Biochemist: What surface does this minibinder cover? The target is a peptidylprolyl isomerase from Gammaproteobacteria.

Target sequence: MTEIINKNKCVEFTYSIFSEEQMIEEILQPIKYVHQNQNSKGLWPRLEQSLEGKKKGDSVSVVLEPENAFGTRNEELVFKERIEMVPKDYQTLGKFVELKDDKGQMKPFFVSKIDKKFIYLDGNHPLAGKKITFKIKILDVREATKEELEEKVVDLN

Starting binder sequence: MFSLFFAAGALYYAQMMGRMDDKSYERKKQRLFEEYKKNGSPAMFQIFKAAEKSIKDPIAKKRFRAFVDLVEEYQ

Structure prediction before any mutation:
Amino acid sequence: MTEIINKNKCVEFTYSIFSEEQMIEEILQPIKYVHQNQNSKGLWPRLEQSLEGKKKGDSVSVVLEPENAFGTRNEELVFKERIEMVPKDYQTLGKFVELKDDKGQMKPFFVSKIDKKFIYLDGNHPLAGKKITFKIKILDVREATKEELEEKVVDLN
Amino acid sequence: MFSLFFAAGALYYAQMMGRMDDKSYERKKQRLFEEYKKNGSPAMFQIFKAAEKSIKDPIAKKRFRAFVDLVEEYQ
């Protein structure tokens, strides 16, 4: 009998992530979680909701607008500094450097460009402003064991 | 957005770790570990392990593996 995904089912799946139809990540190792288990954080709620009622062999696409994915771009995190005002250690194209924000917290910035006068810094996630598609393949659905229901780590490896 | 630290988020952190100096990397590793302690889950740990296997840059891979080891010991 084919089980459907509902509360306290153990679900095994793989997924891939796309931005604008380009695959950006692929997870080949199966992942297990216990669906809607009150004793476990499980998956992110929107992903769990999209899997409700699905079964072994199903493929599911979950489309996330930027505000629900890696965020919209924040142009206040994109700026340039005069090259003489930046420590030489920070002057490497493609490096991440931590700088204090206006709240005093260290935040990583990507060194995106260096010219004769300026170093250009971008604190946005590379996928900020992009719609993200999760493509999920359901490999197995079964009743969770007693151990799995009690927030024990699901045996994965 | 810690809830989006599935494979794409994990690999982004690994890339960042591989392109940081030693001090920044150690600080970032510890901050990610503290965030995992607050908001992590067994599924997320599985994703971290799977993501580590996909890392090609040797420095990023070693540094991210050290983070995965911290999480594993915490479990």

Structural biologist: Mostly strands and loops. The binder's opening loop lies by target Tyr15, Trp44 and Ala69. Its first helix runs past target Glu25, His125 and Phe96, its second meets target Glu98, and its third crosses target Gln29, Ile31 and Lys32. All structures and binding effects here are computed, not measured. Each mutant is compared with the baseline, the best design up to that point.

Biochemist: Are the binder edits Leu4 to Phe, Tyr12 to His and Met16 to Tyr likely to hurt the interaction?

Structural biologist: Yes, they likely do. Leu4 normally rests against target Trp44 and Ala69, Tyr12 against target Phe96, His125 and Pro126, and Met16 against target Phe96 and Pro108. These largely nonpolar contacts may be sensitive to shape, but the mutant cannot be placed reliably, so the cause is unclear.

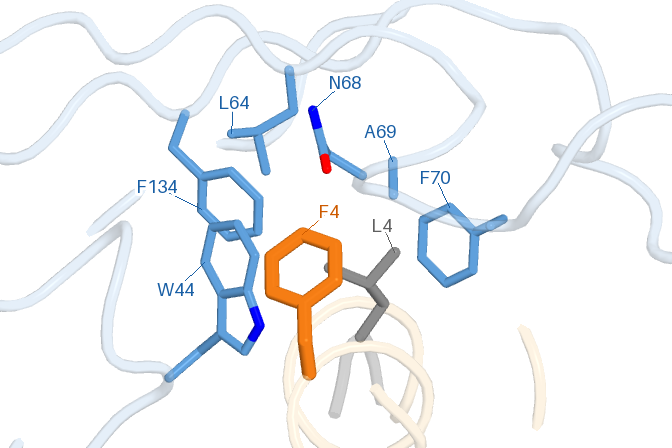
Leu4 to Phe, with the old side chain gray, the new one orange and target residues, including Trp44 and Ala69, blue. Dashes in these pictures mark polar contacts in a single prediction; the text counts only contacts that most of the models share.

Biochemist: Briefly, Ile47 to Leu with Lys53 to Asn, and binding?

Structural biologist: They impair it, by prediction. In the third helix, Ile47 sits against target Tyr15 and Ile31, and Lys53 hydrogen-bonds to target Gln29. Different branching or a shorter reach could disturb those contacts, though the mutant's position is again too uncertain to say.

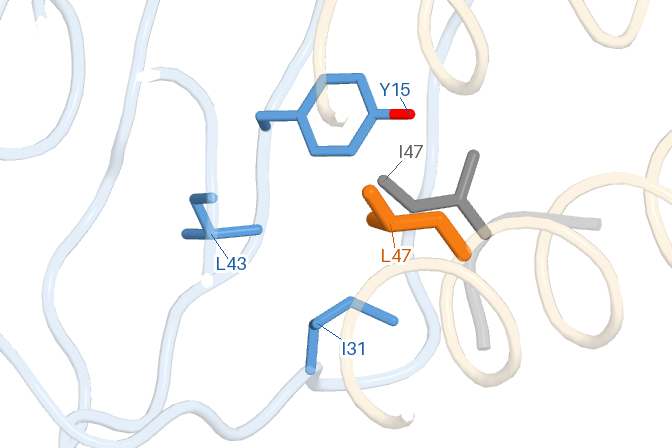
Ile47 to Leu, with target Tyr15, Ile31 and Leu43.

Biochemist: Will Ala43 to Val let the binder engage the target more strongly?

Structural biologist: Yes, more strongly in the model. Alanine at this third-helix position only grazes the target, whereas valine settles against target Tyr33 and Gly42. Its two extra methyl groups probably fill spare room. Elsewhere, binder Ala8 gains a backbone hydrogen bond to target Glu25, and binder Lys38 loses one to target Lys41. This becomes the baseline.

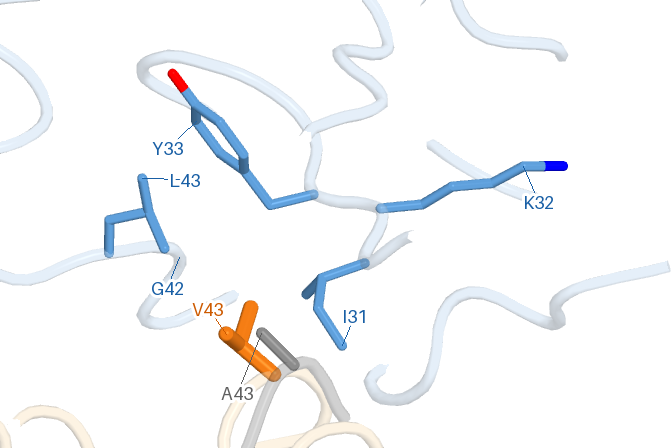
Ala43 to Val, with target Tyr33 and Gly42.

Biochemist: Does Ala7 to Gly with Lys28 to Phe do anything to binding?

Structural biologist: Yes, it is predicted to strengthen it. Lys28, in the second helix, hardly reaches target Pro108, while phenylalanine lies against both that proline and target Glu98. Loop position 7 makes little contact either way. The binder also shifts, bringing its Phe5 onto target Trp44 and its Ala8 onto target Phe134, and Gly9 takes over Ala8's bond to target Glu25. The ring, a more flexible loop or both could be responsible. Both edits join the baseline.

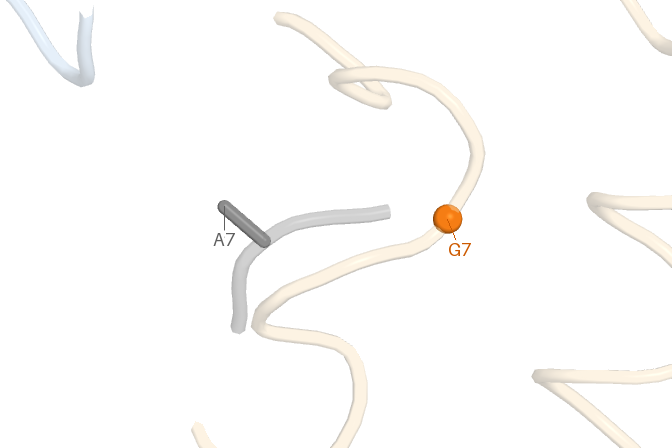
Ala7 to Gly, with the old binder laid onto the new pose and no target residue near enough to draw.

Biochemist: Would you expect Gly9 to Ser with Ile47 to Met to hurt?

Structural biologist: Yes, I would. Methionine keeps isoleucine's contacts with target Tyr15 and Ile31, but serine lacks Gly9's backbone hydrogen bond to target Glu25. Binder Ala10 and Leu11 lose theirs too. The start of a helix exposes backbone NH groups that suit a carboxylate, so losing that arrangement may be the cost, whichever edit causes it.

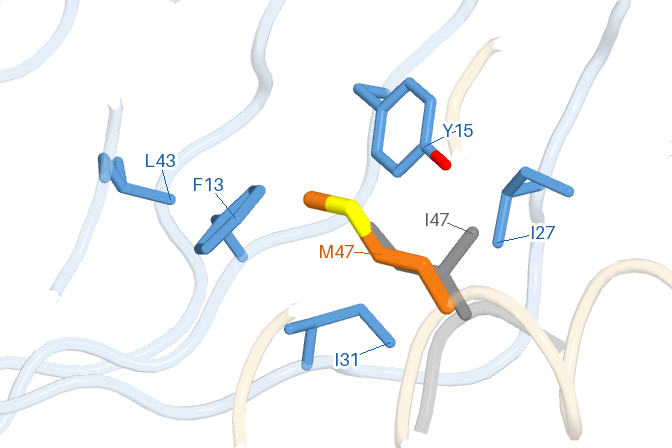
Ile47 to Met, with target Tyr15, Ile27 and Ile31.

Biochemist: And Met1 to Tyr, in brief?

Structural biologist: Essentially no predicted effect. The terminal methionine only brushes target Lys107. Tyrosine reaches target Pro108, Asn124 and His125 and hydrogen-bonds to the Asn124 backbone. Those additions bring no clear gain, perhaps because pinning down a free chain end has its own cost. Met1 stays.

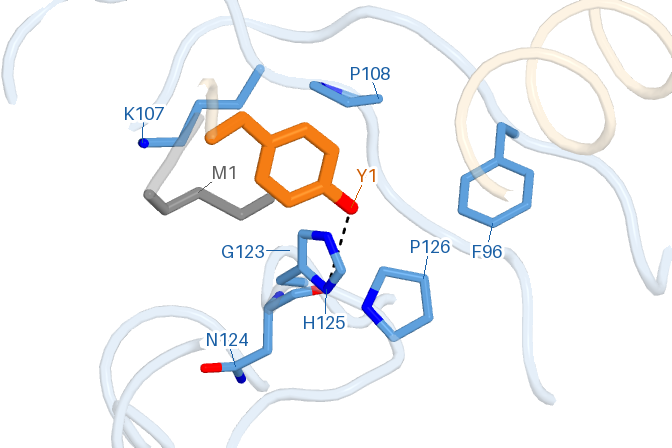
Met1 to Tyr, with target Pro108, Asn124 and His125.

Biochemist: Will Phe5 to Tyr with Ser41 to Pro give a stronger hold?

Structural biologist: No, a weaker one is predicted. Phe5 lies among target Trp44, Ala69 and Phe70, and this tyrosine keeps Trp44 but trades the other two for Asn68. Binder Phe6 also leaves target Leu43, Leu47 and Phe134. Proline touches target Lys41 as serine does, though it may constrain the loop before the third helix. Neither edit can be singled out.

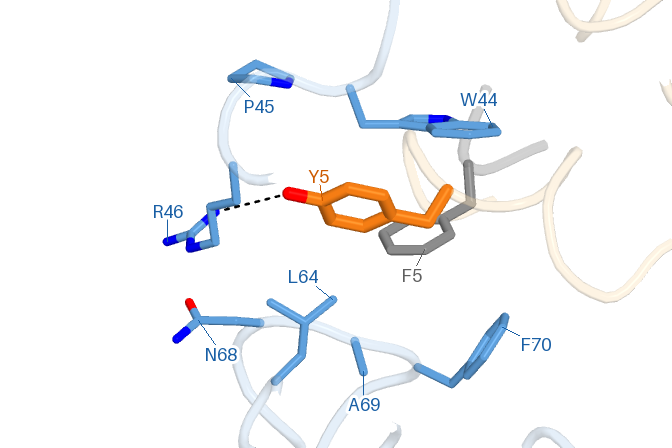
Phe5 to Tyr, with target Trp44, Asn68, Ala69 and Phe70.

Biochemist: Do Arg19 to Ala, Arg27 to Lys and Arg31 to Lys change binding at all?

Structural biologist: Yes, they are expected to weaken it. Arg19, in the first helix, lies along target Lys95 and Phe96 and makes a backbone-to-backbone hydrogen bond with Phe96. Alanine gives up nearly all of that. In the second helix, Lys31 preserves arginine's salt bridge to target Glu98 and position 27 stays marginal, although binder Ser24 loses hold of Glu98. I suspect position 19 most.

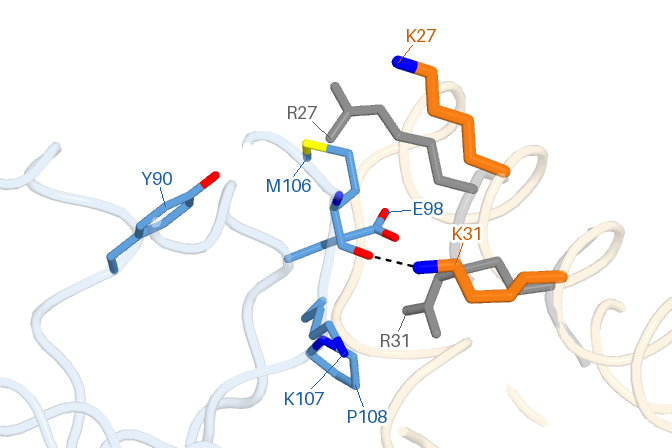
Arg31 to Lys and Arg27 to Lys, with target Glu98 and Met106.

Biochemist: Is Arg19 to Val, on its own, likely to be harmful?

Structural biologist: Yes, it likely is. Valine only skims target Gly94, Lys95 and Phe96, and the backbone bond disappears. A new salt bridge from binder Arg27 to target Glu98 does not make up the difference. This single edit suggests that arginine's long side chain helps seat the helix against that strand.

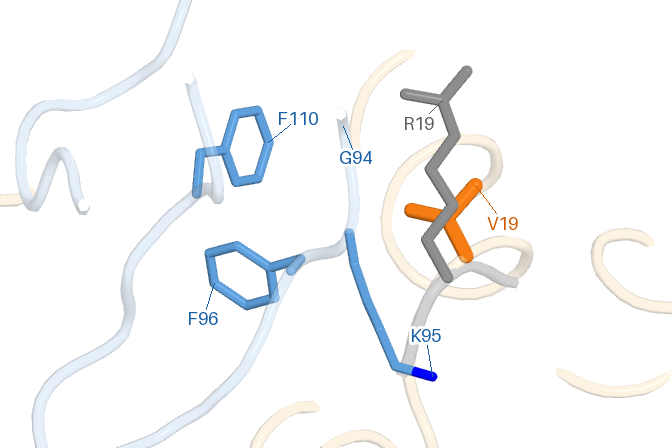
Arg19 to Val, with target Gly94, Lys95 and Phe96.

Biochemist: What about Arg19 to Leu, Gly40 to Phe and Gln46 to Ala?

Structural biologist: They greatly impair predicted binding. Leucine still meets target Phe96, but loses Lys95 and the backbone bond. Ala46, in the third helix, keeps target Ile31 but cannot make glutamine's hydrogen bond to the target Lys32 backbone. Phe40 finds no lasting partner where glycine was just within reach of target Lys41. The whole binder shifts, possibly because two separate anchors loosen together.

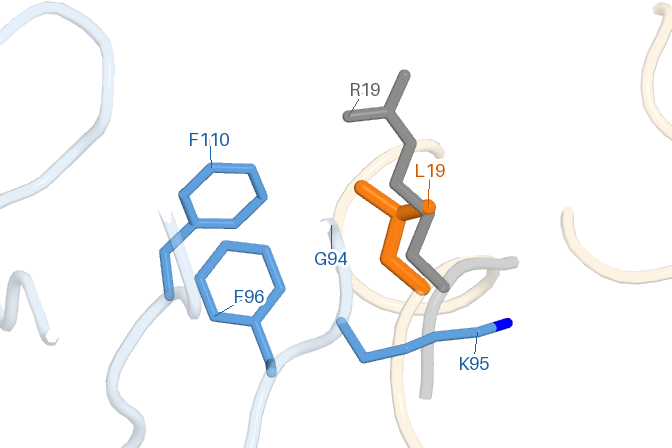
Arg19 to Leu, with target Lys95 and Phe96.

Biochemist: Will Val43 to Ala make the binder engage more strongly?

Structural biologist: No, less strongly in the model. Reverting to alanine gives up the close fit against target Tyr33 and Gly42 and leaves only glancing contacts. That supports the idea that valine fills a small gap, and Val43 stays.

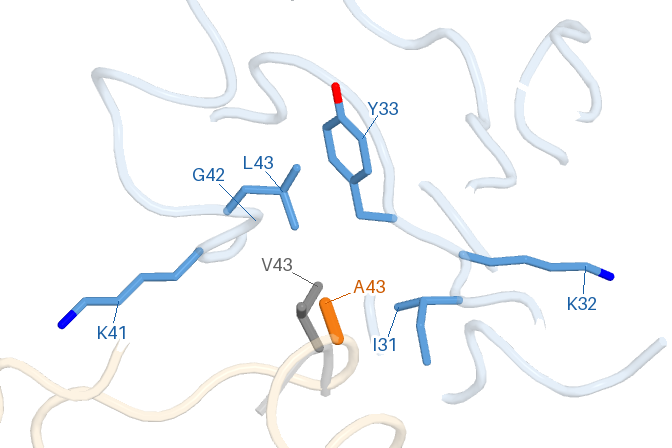
Val43 to Ala, with target Tyr33 and Gly42.

Biochemist: Do Leu11 to Gln, Met20 to Ile and Ala50 to Val have any effect?

Structural biologist: Yes, they weaken the predicted interaction. Leu11 rests against target Glu25 and bonds to it through the backbone, and Met20, just past the first helix, touches target Phe96. Neither replacement keeps a stable contact, and binder Gly9 and Ala10 also release Glu25. Val50 meets target Ile27 and Gln29 just as alanine does, so the trouble more plausibly lies around the first helix.

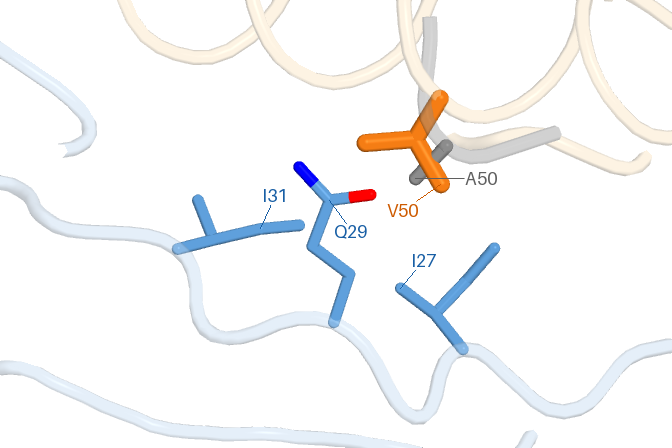
Ala50 to Val, with target Ile27, Gln29 and Ile31.

Biochemist: Is Ala8 to Pro likely to hurt?

Structural biologist: No, the interaction probably stays the same. Both small, nonpolar residues fit against target Tyr15 and Phe134. Neighbouring binder Phe6 loses target Leu43, Trp44 and Leu47, while binder Arg27 and Gln46 gain contacts elsewhere, so the changes may cancel. The baseline keeps alanine.

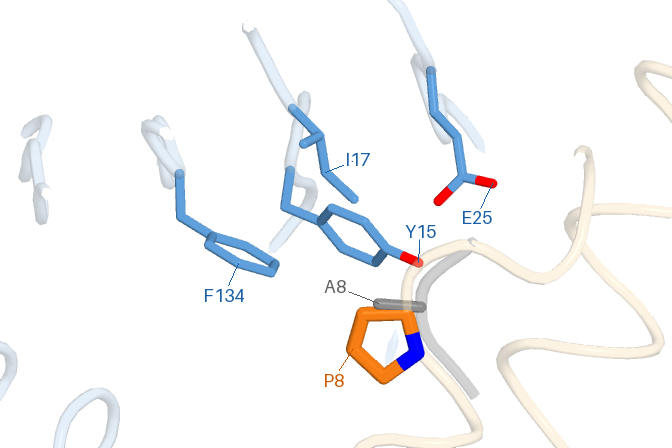
Ala8 to Pro, with target Tyr15 and Phe134.

Biochemist: Briefly, Phe28 to Arg with Val43 to Leu?

Structural biologist: Poorer binding is predicted. Arginine keeps phenylalanine's contact with target Pro108 and forms a salt bridge to target Glu98. Leucine keeps target Gly42 but swaps Tyr33 for Ile31 and Leu43. Meanwhile, binder Gly9, Ala10 and Leu11 all lose their backbone bonds to target Glu25. That loss may outweigh the added charge pairing, though either edit could be behind it.

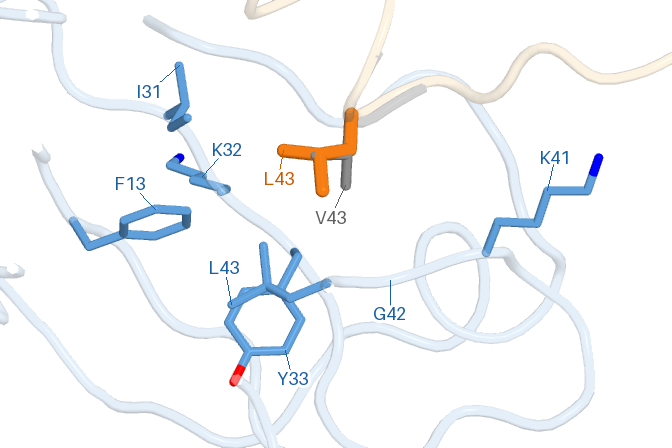
Val43 to Leu, with target Ile31, Tyr33, Gly42 and Leu43.

Biochemist: Will Phe6 to Trp with Phe28 to Tyr strengthen engagement?

Structural biologist: No, it should be about as strong. Phe6 nestles among target Leu43, Trp44, Leu47 and Phe134, whereas the bulkier tryptophan merely grazes target Phe70. Tyr28 retains target Pro108 but drops Glu98. The contacts don't explain why so much is lost so cheaply. Neither edit is kept.

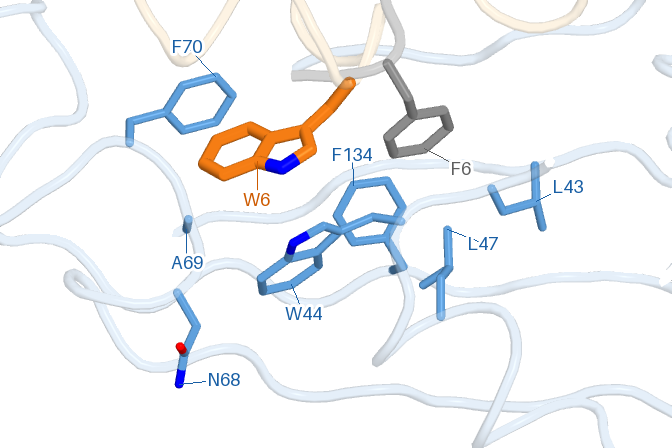
Phe6 to Trp, with target Leu43, Trp44, Leu47, Phe70 and Phe134.

Biochemist: Do Arg31 to Lys, Gln46 to Lys and Lys53 to Tyr alter binding?

Structural biologist: Yes, they are predicted to weaken it. This time Lys31 misses the salt bridge to target Glu98, although binder Arg27 forms one. Lys46 keeps the hydrogen bond to the target Lys32 backbone but loses glutamine's contacts with Ile31 and Leu156. Tyr53 touches target Gln29 as lysine does. The losses at 31 and 46 are plausible causes, but can't be separated.

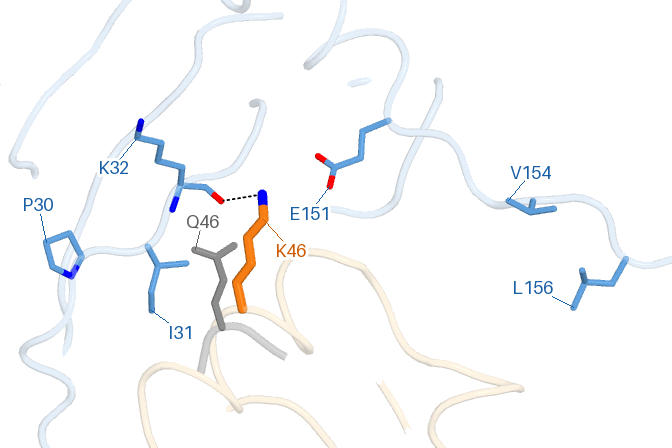
Gln46 to Lys, with target Ile31, Lys32 and Leu156.

Biochemist: Is Gly40 to Arg likely to hurt the interaction?

Structural biologist: No, it probably changes little. Glycine in this loop scarcely meets target Lys41, and arginine only brushes Lys41 and Lys152. It may stay mostly in solvent, where nearby like charges cost little. Gly40 remains.

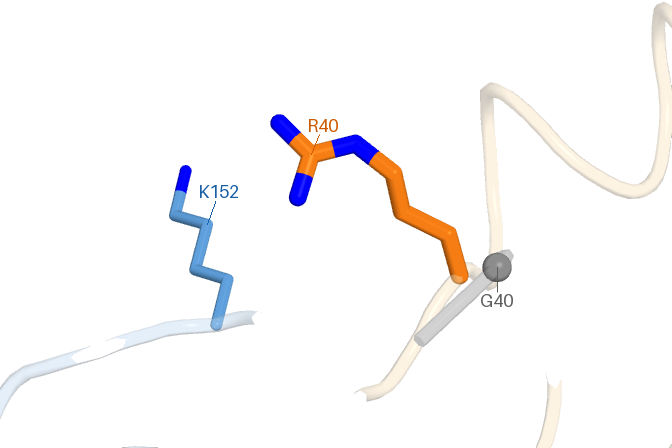
Gly40 to Arg, with target Lys152.

Biochemist: In short, Phe6 to Tyr, Ala8 to Leu and Ala50 to Gln?

Structural biologist: They impair it, in the model. Tyr6 keeps target Leu43 and Trp44 and adds Pro45, but leaves Leu47 and Phe134. Leu8 meets target Tyr15 and Phe134 as alanine does. Gln50 trades target Ile27 for Ile31 and hydrogen-bonds to the target Pro30 backbone. Binder Leu11 loses its bond to target Glu25, so extra bulk may be displacing the start of the first helix.

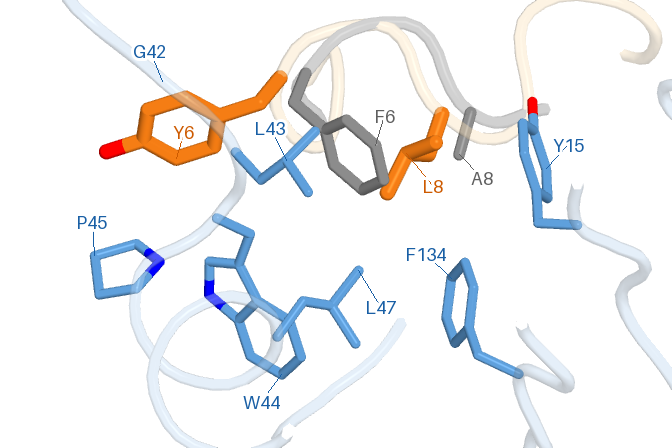
Phe6 to Tyr and Ala8 to Leu, with target Tyr15, Trp44 and Phe134.

Biochemist: Will Phe5 to Tyr, Gly9 to Asp and Lys53 to Thr let the binder engage more strongly?

Structural biologist: Yes, more strongly by prediction. Tyr5 keeps target Trp44, Ala69 and Phe70 and adds Leu47, Leu64 and Phe134, while binder Phe6 withdraws from that patch. Asp9 exchanges glycine's backbone bond to target Glu25 for contact with Phe70 and a hydrogen bond to His125. Thr53 touches target Gln29 like lysine, and also hydrogen-bonds to it. Tyr5 sits differently in the poorer mutant with Pro41, so its fit seems to depend on the accompanying edits. All three are carried forward, with no individual credit.

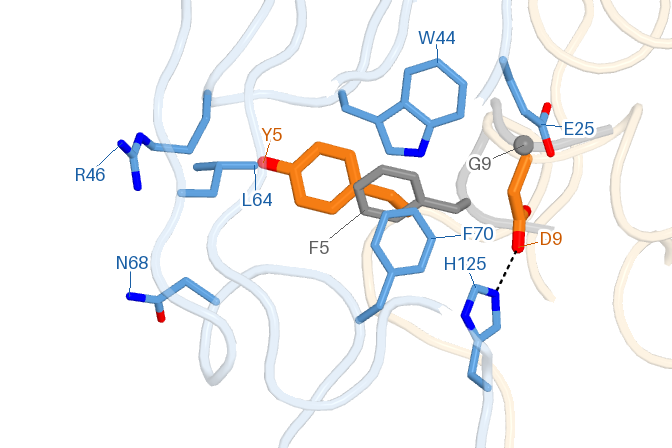
Phe5 to Tyr and Gly9 to Asp, with target Trp44, Leu64, Phe70 and His125.

Biochemist: Which design is best overall?

Structural biologist: That last one, which is predicted to bind far better than the start and has a confidently modelled interface. It carries Phe5 to Tyr, Ala7 to Gly, Gly9 to Asp, Lys28 to Phe, Ala43 to Val and Lys53 to Thr.

Final binder sequence: MFSLYFGADALYYAQMMGRMDDKSYERFKQRLFEEYKKNGSPVMFQIFKAAETSIKDPIAKKRFRAFVDLVEEYQ

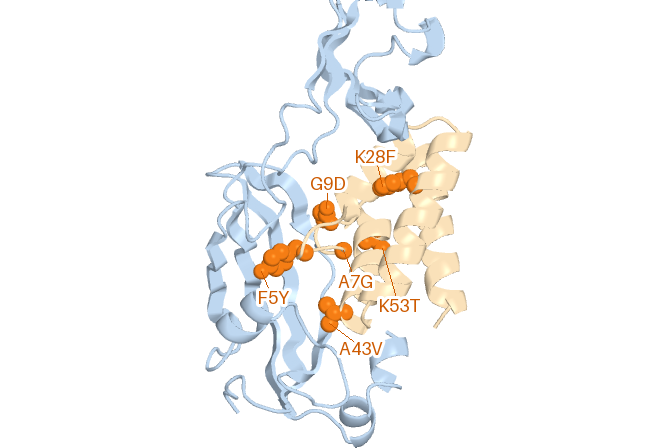
The whole final complex, with the target pale blue, the binder pale orange and side chains that differ from the start as orange spheres.

Biochemist: So what does this target want from a binder?

Structural biologist: The predictions favor an aromatic ring at binder position 5 in the patch around target Trp44, Phe70 and Phe134, with a small nonpolar residue at 8. They favor the backbone of binder residues 10 to 12 bonding to target Glu25, and binder Tyr12, Met16, Arg19 and Met20 gathered around target Phe96. In the third helix, they favor valine at 43 against target Tyr33, glutamine at 46 by the target Lys32 backbone, and isoleucine at 47 against target Tyr15 and Ile31. Asp9 and Thr53 supply hydrogen bonds to target His125 and Gln29.

The best support is for binder Val43 and Arg19, where single edits show a predicted cost, so avoid shrinking either. Be wary of edits that pull the first helix off target Glu25. Extra contacts at binder position 1 or a long side chain at 40 offer little, and new salt bridges to target Glu98 do not appear to repay losses elsewhere.